# Editing a minibinder against a MORN repeat protein

The target is a MORN repeat protein from *Neisseria bacilliformis*.

Target sequence: MGLNAQNQLDGIYKDYYPDGSIKSISQYRNGKLDGEMRRFYPGGKPEYSVFFRNDQKHGSYKGWYRNGQLMFSTQNCNGRRCAPVLEYDEQGNLEMRQEFDDNGAFKRQQHYDPQGRPHGLEIFGLYRDGRPVLNKEGKVMMDCTVQWKHGVKDGDETHYKDRPKSGKQRVDYVIKWQDGQQLPR

Starting binder: MRRFSLSELSKILSAQILVRIDFLLRQFRKKARKFKNSSSFSRKVSDSVSDDGSGDDDFPVTLYATDDDEVSIYLTTPSGEVFVVREPLLRRL

In silico complex, binder last:
Amino acid sequence: MGLNAQNQLDGIYKDYYPDGSIKSISQYRNGKLDGEMRRFYPGGKPEYSVFFRNDQKHGSYKGWYRNGQLMFSTQNCNGRRCAPVLEYDEQGNLEMRQEFDDNGAFKRQQHYDPQGRPHGLEIFGLYRDGRPVLNKEGKVMMDCTVQWKHGVKDGDETHYKDRPKSGKQRVDYVIKWQDGQQLPR
Amino acid sequence: MRRFSLSELSKILSAQILVRIDFLLRQFRKKARKFKNSSSFSRKVSDSVSDDGSGDDDFPVTLYATDDDEVSIYLTTPSGEVFVVREPLLRRL
Repeated sequence: MGLNAQNQLDGIYKDYYPDGSIKSISQYRNGKLDGEMRRFYPGGKPEYSVFFRNDQKHGSYKGWYRNGQLMFSTQNCNGRRCAPVLEYDEQGNLEMRQEFDDNGAFKRQQHYDPQGRPHGLEIFGLYRDGRPVLNKEGKVMMDCTVQWKHGVKDGDETHYKDRPKSGKQRVDYVIKWQDGQQLPR
Repeated sequence: MRRFSLSELSKILSAQILVRIDFLLRQFRKKARKFKNSSSFSRKVSDSVSDDGSGDDDFPVTLYATDDDEVSIYLTTPSGEVFVVREPLLRRL
């Protein structure tokens, strides 16, 4: 690890666990994170890797389980989410995908079973005229959610009103599904 | 002890610590999904949503400065597990 002429971190910085194994490797330029930062589990397997530019996430962002399998992978562009988040189970199966619009706002989330079929919750962000509708905290409101079971709709498909009261969005209507077939009412 | 959003934390913590918190929250959310799917039913129906703010995913995060050279961050899961992160301060808070 070094310092530049202004006594700022510059170059590679390493940190270690008490047993001497590597804990983290970071890269600094003019006192700011710039380049790849890696962190390791005790014992030396990778925990996560993230790229920075001028202290902002910029590039690949990946995390791993202790067994070495990829846990998630995504990308950031100057602090903004600019690629889907892909999450995997400990066996390497895709478990969840989050999608974002061109400005990094939430758009859609889908879950999968180990065979890659839709399974569990699907969530849609509320959009009007191609733009996200935000609550008071600046978060994208829900448009609807869909329950899946091994590739078919099963359970509630819930549609929400876009005018929440008391912090929670109100349900507009529900469509009920059983084994891919819409139930009456 | 005070709960913080990621937006609030970004104003006072270094980028390295923020990534550490984000990584731990991702693990926490995965554990929370598995806990809800177990035989012990969870009453927090809004906890199943993404981190985009369309649901309730704020968890108690407590930040302590133990002295001038270390910060401790506590994350508590709905099942009662506590994740503690102790990081050296390369920059002042």

All structures and binding outcomes here are inferred by computation rather than measured.

## 1. Candidate A15Y, R20N, F23G

The predicted binding call for A15Y, R20N and F23G is a large loss. In the starting binder's second helix, Ala15 rests against target Phe52, Arg20 forms a salt bridge with target Glu47, and Phe23 nestles among target Glu47, Tyr48, Met71 and Phe72. The candidate cannot be placed reliably, so its contacts are unknown. Replacing a well-packed ring with helix-destabilizing glycine is a plausible cause, though not isolated. The starting binder remains the reference.

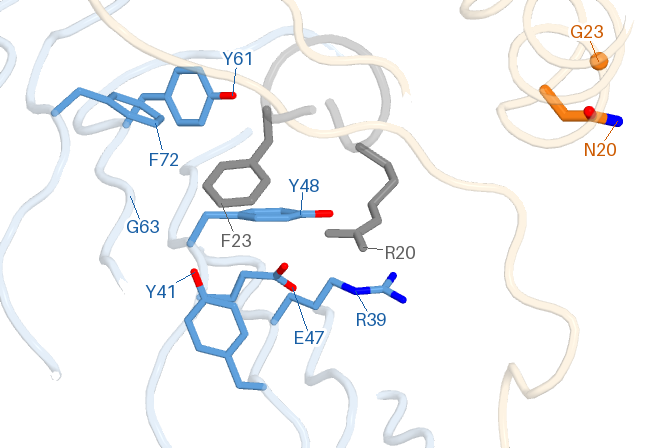
F23G and R20N laid onto the earlier pose near target Arg39, Glu47, Tyr48 and Phe72, with old side chains gray, new ones orange and target residues blue. The close-ups each come from a single predicted structure, whose polar contacts are dashed; some don't hold up in repeat predictions, and the text doesn't count them.

## 2. Candidate S46T

With S46T in place, predicted binding stays about level. Neither serine nor threonine at this first-strand position keeps a lasting contact with the target. The reference stands.

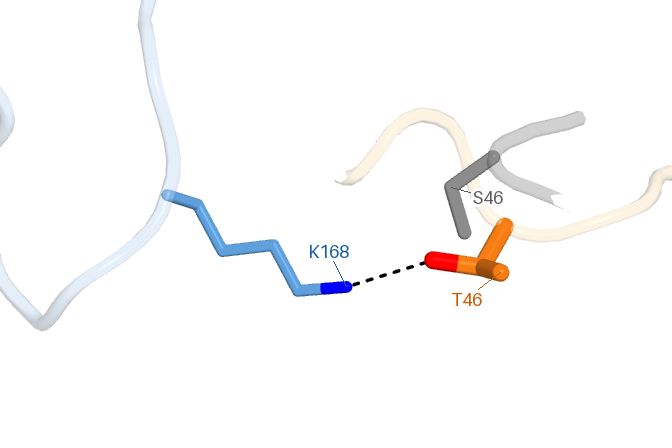
S46T with target Lys168.

## 3. Candidate R91G

Candidate R91G is modelled as an improved binder. Arg91, in a binder loop, has no stable partner, whereas Gly91 hydrogen-bonds through its backbone to target Gln98. Glycine's flexibility may let the loop approach more closely.

The pose also shifts. Binder Arg33 meets target His111, binder Arg92 meets target Ile123, and binder Glu87 moves its salt bridge from target Arg39 to Lys139. This candidate becomes the reference.

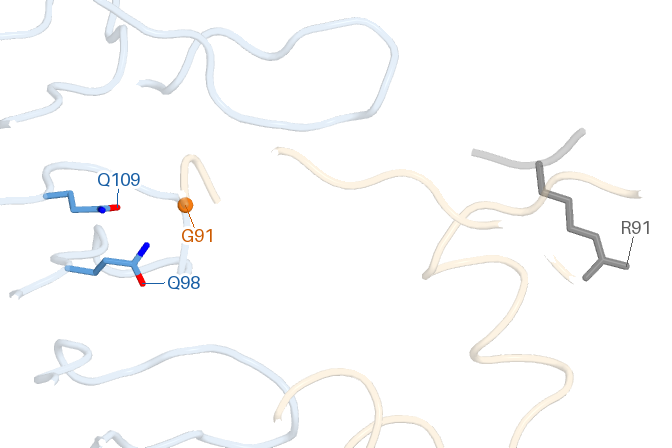
R91G near target Gln98 and Gln109, with the old binder laid onto the new pose.

## 4. Candidate K30H

The computed call for K30H is a loss of binding. On the second helix, Lys30 forms salt bridges with target Glu87 and Glu95, hydrogen-bonds to target Tyr65 and the Tyr88 backbone, and lies against Tyr65 and Met71. His30 keeps only the Tyr65 interactions, probably because a shorter, mostly neutral side chain serves this acidic patch poorly. The binder shifts, and its Gly91 loses the bond to target Gln98. The edit is dropped.

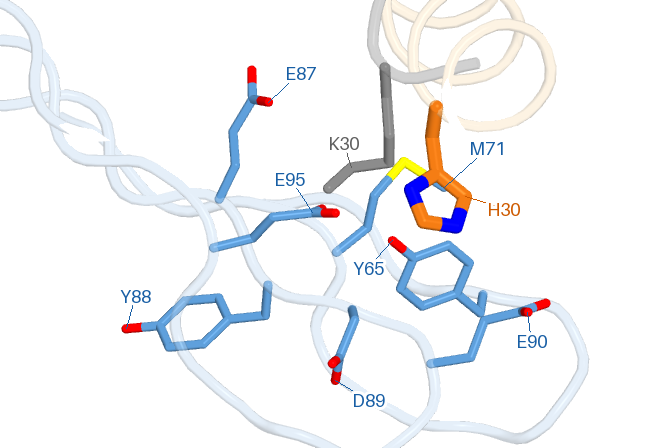
K30H among target Tyr65, Met71, Glu87, Tyr88 and Glu95.

## 5. Candidate L90E

With L90E in place, modelled binding is essentially unchanged. Loop residue Leu90 only grazes target Gln109, and Glu90 only grazes target Leu121, so there seems little to lose or gain. The reference holds.

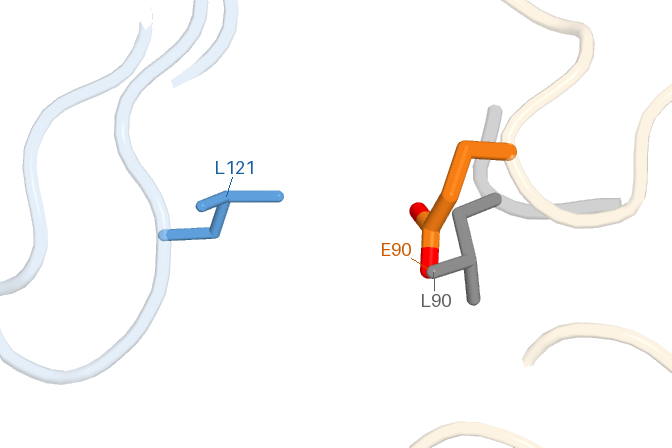
L90E beside target Leu121.

## 6. Candidate A15P, R86I, L90Y

The candidate carrying A15P, R86I and L90Y is predicted to be a better binder. Pro15 keeps alanine's contacts with target Phe52 and Asp55 and adds Leu33, a suitable neighbour for a compact nonpolar ring. Binder position 86, on the fourth strand, has no steady contact before or after, and Tyr90 skims target Gln109 as leucine does. The contacts point toward proline, but its share cannot be separated. All three edits enter the reference.

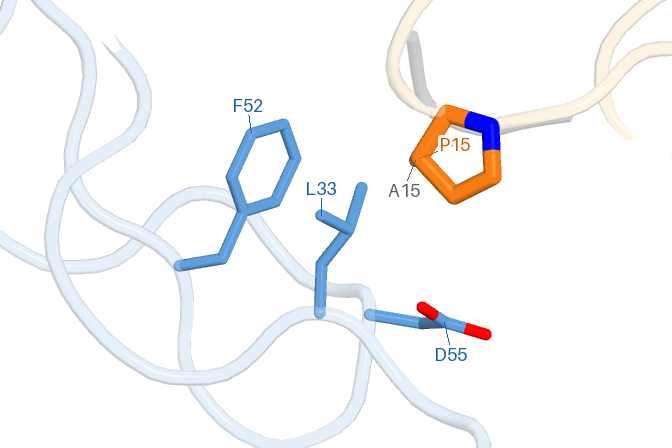
A15P with target Leu33, Phe52 and Asp55.

## 7. Candidate P15I, R33H, Y90T

For P15I, R33H and Y90T, the predicted call is a large loss. In the reference, Pro15 fits against target Leu33, Phe52 and Asp55, while Arg33 pairs with target Glu87 and leans on His111. Binder Tyr90 makes only glancing contact.

No reliable bound arrangement emerges for the candidate. Branched isoleucine may crowd its site, and histidine is unlikely to preserve the salt bridge, but neither explanation is tested alone. The reference is kept.

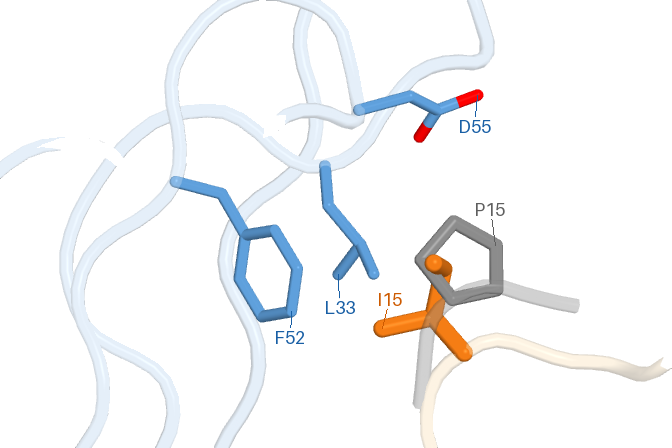
P15I laid onto the earlier pose beside target Leu33, Phe52 and Asp55.

## 8. Candidate D22W, D56Q, D57W

With D22W, D56Q and D57W in place, predicted binding falls. Asp22, on the second helix, sits against target Tyr61 and hydrogen-bonds to it, while Trp22 finds no lasting partner. Binder Val19 also loses target Lys57, though binder Arg26 and Pro88 gain contacts. Binder positions 56 and 57 are unengaged before and after, making the lost Tyr61 interaction the likelier cause. None of the edits is retained.

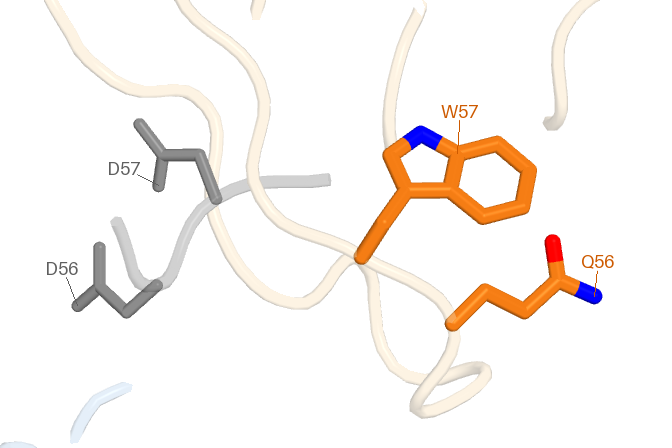
D56Q and D57W, with the old binder laid onto the new pose and no target residue near enough to draw.

## 9. Candidate Q16E

Candidate Q16E is modelled as roughly equivalent to the reference. On the second helix, Glu16 keeps glutamine's packing against target Leu33 and Met37 but loses the hydrogen bond to target Tyr28. That bond may therefore contribute little. The reference keeps Gln16.

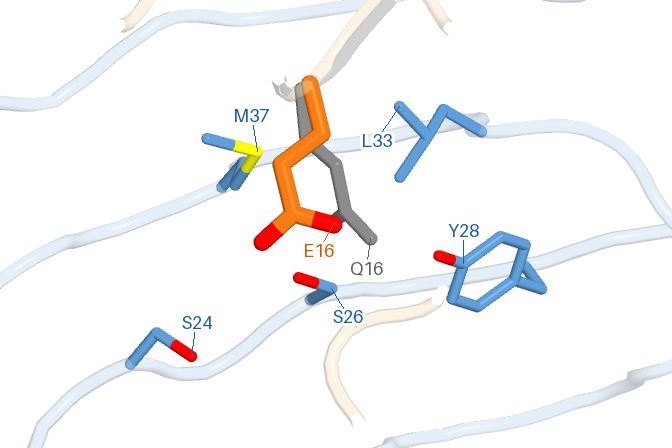
Q16E near target Tyr28, Leu33 and Met37.

## 10. Candidate D22F, D57N, R92K

The computed binding call for D22F, D57N and R92K is a loss. Phe22 gives up aspartate's hold on target Tyr61, and binder position 57 stays unengaged. Lys92 settles against target Phe106, where Arg92 only brushes target Ile123 and Met142. Elsewhere, binder Val19 loses target Phe52 and Lys57, and binder Lys30 loses target Met71.

Both aromatic replacements of binder Asp22 accompany losses, suggesting that a small hydrogen-bond acceptor fits better, although neither is tested alone. The reference stands.

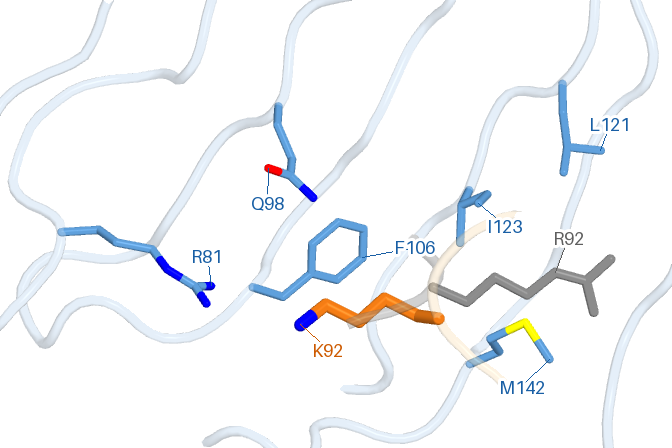
R92K near target Phe106, Ile123 and Met142.

## 11. Candidate S46T

With S46T added to the current reference, expected binding stays about level. Once again, neither side chain engages the target steadily, and the edit is set aside.

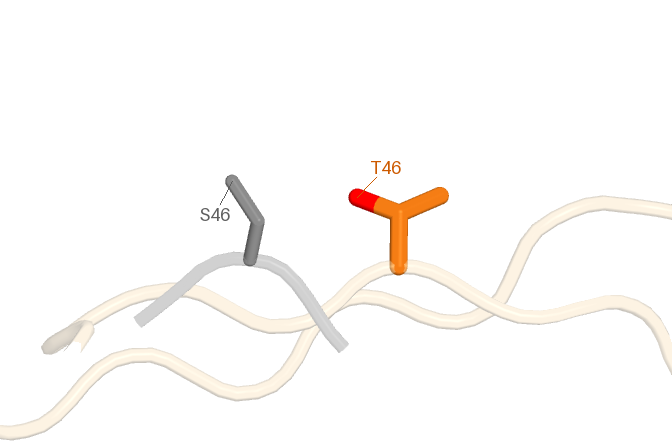
S46T, with the old binder laid onto the new pose and no target residue within drawing range.

## 12. Candidate D67E

Candidate D67E is predicted to bind about as well as the reference. The edit lengthens a loop side chain while keeping its charge, and neither version holds a target contact. The reference is unchanged.

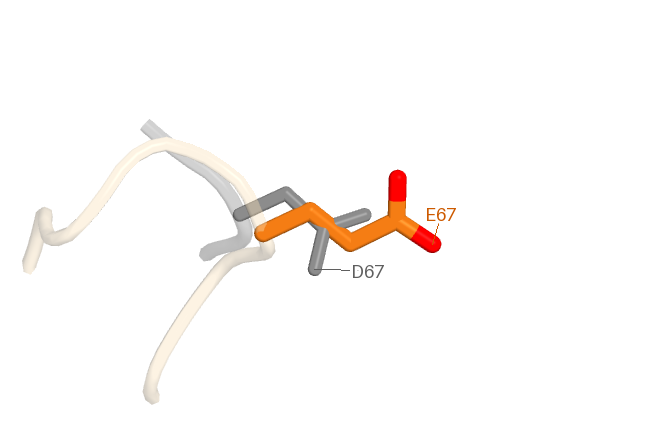
D67E, with no target residue close enough to show.

## 13. Candidate R20A, S46T, R92G

The predicted call for R20A, S46T and R92G is a gain. Arg20 pairs with target Glu47 but also presses against the like-charged target Arg39. Ala20 gives up both and just brushes target Tyr48, so relief of repulsion may outweigh the lost salt bridge.

Thr46, unlike the serine it replaces, now lies against target Lys23 and hydrogen-bonds to it. Gly92 trades arginine's light contacts for others at target Arg81, Gln98, Phe100 and Phe106. Binder Val19 and Val49 gain target Met37 and Leu9, respectively, while binder Asp56 approaches the like-charged target Asp15.

S46T is neutral alone, so any benefit from it presumably depends on its companions. No single edit can be credited, and all three join the reference.

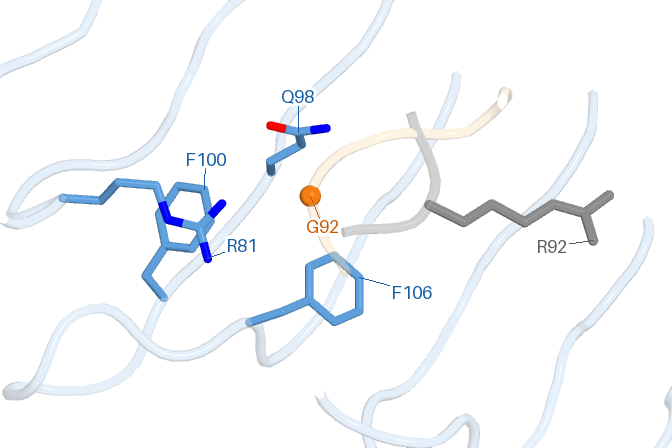
R92G near target Arg81, Gln98, Phe100 and Phe106, with the old binder laid onto the new pose.

## 14. Candidate F23R, D56E, G91A

With F23R, D56E and G91A in place, computed binding falls. Arg23 forms a salt bridge with target Glu47 and keeps Tyr48, but loses phenylalanine's contacts with target Met71 and Phe72. Binder Val19 parts from target Met37, Phe52 and Lys57. In the binder's loops, Glu56 escapes target Asp15, and Ala91, like glycine in this reference, touches the target only lightly. Lost nonpolar packing is a plausible cause, but the edits are confounded. The reference holds.

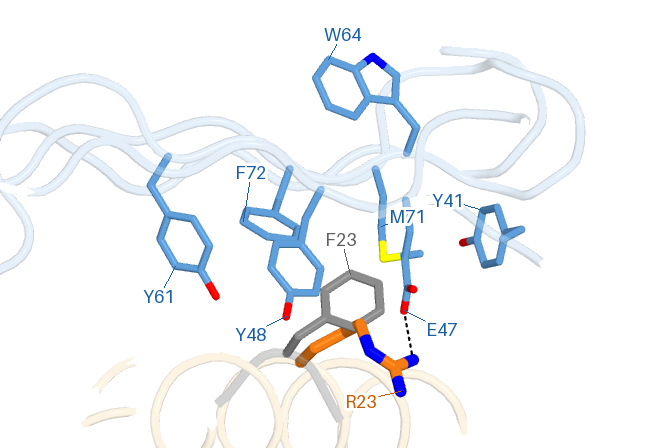
F23R among target Glu47, Tyr48, Met71 and Phe72.

## 15. Candidate F23R

Candidate F23R is modelled as a compromised binder. Arg23 again exchanges target Met71 and Phe72 for a salt bridge with target Glu47, and binder Val19 loses the same partners. Binder Arg26 gains a salt bridge with target Glu87, while binder Asp52 nears the like-charged target Asp15. F23R alone thus suffices for a predicted loss, apparently because new charge pairs cannot replace the ring's packing. The reference keeps Phe23.

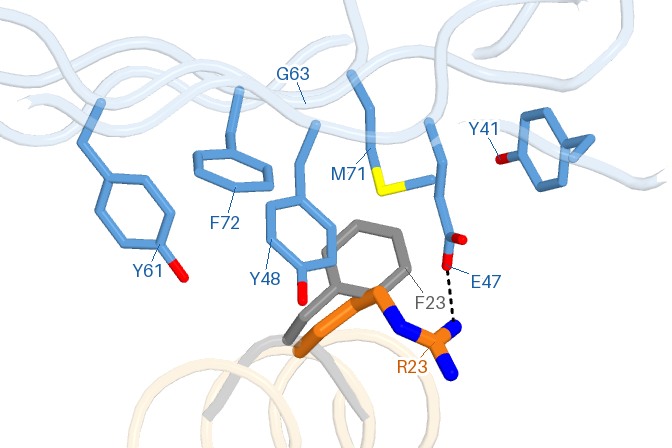
F23R with target Glu47, Tyr48, Tyr61, Met71 and Phe72.

## What the predictions favor

The best design is candidate 13, predicted to bind far better than the start, with a confidently modelled interface. It carries A15P, R20A, S46T, R86I, L90Y, R91G and R92G.

Final binder: MRRFSLSELSKILSPQILVAIDFLLRQFRKKARKFKNSSSFSRKVTDSVSDDGSGDDDFPVTLYATDDDEVSIYLTTPSGEVFVVIEPLYGGL

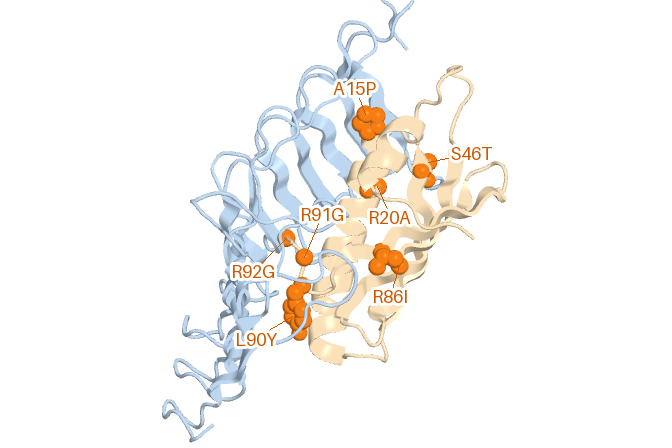
The whole final complex, with the target pale blue, the binder pale orange and side chains that differ from the start as orange spheres.

The binder's second helix carries the interface. The predictions favor a nonpolar centre, with aromatic Phe23 against target Tyr48, Met71 and Phe72, and Val19 among target Met37, Tyr48, Val50, Phe52 and Tyr61. They also favor a long, positive side chain at binder position 30, facing target Glu87 and Glu95.

Evidence from combined edits is less certain. In the binder, it supports compact proline at 15, small neutral alanine at 20, aspartate at 22 to bond with target Tyr61, and arginine at 33 to pair with target Glu87.

Beyond the helix, the predictions favor glycine at binder position 91 and possibly 92. In the final model, that loop lays Tyr90 on target Leu121 and Ile123, and Leu93 on target Phe106 and Met142.

The clearest things to avoid in the binder are arginine at 23 and histidine at 30. Glycine at 23, aromatics at 22 and bulky residues at 15 are also suspect. Lone conservative edits at positions without steady target contact are predicted to change little.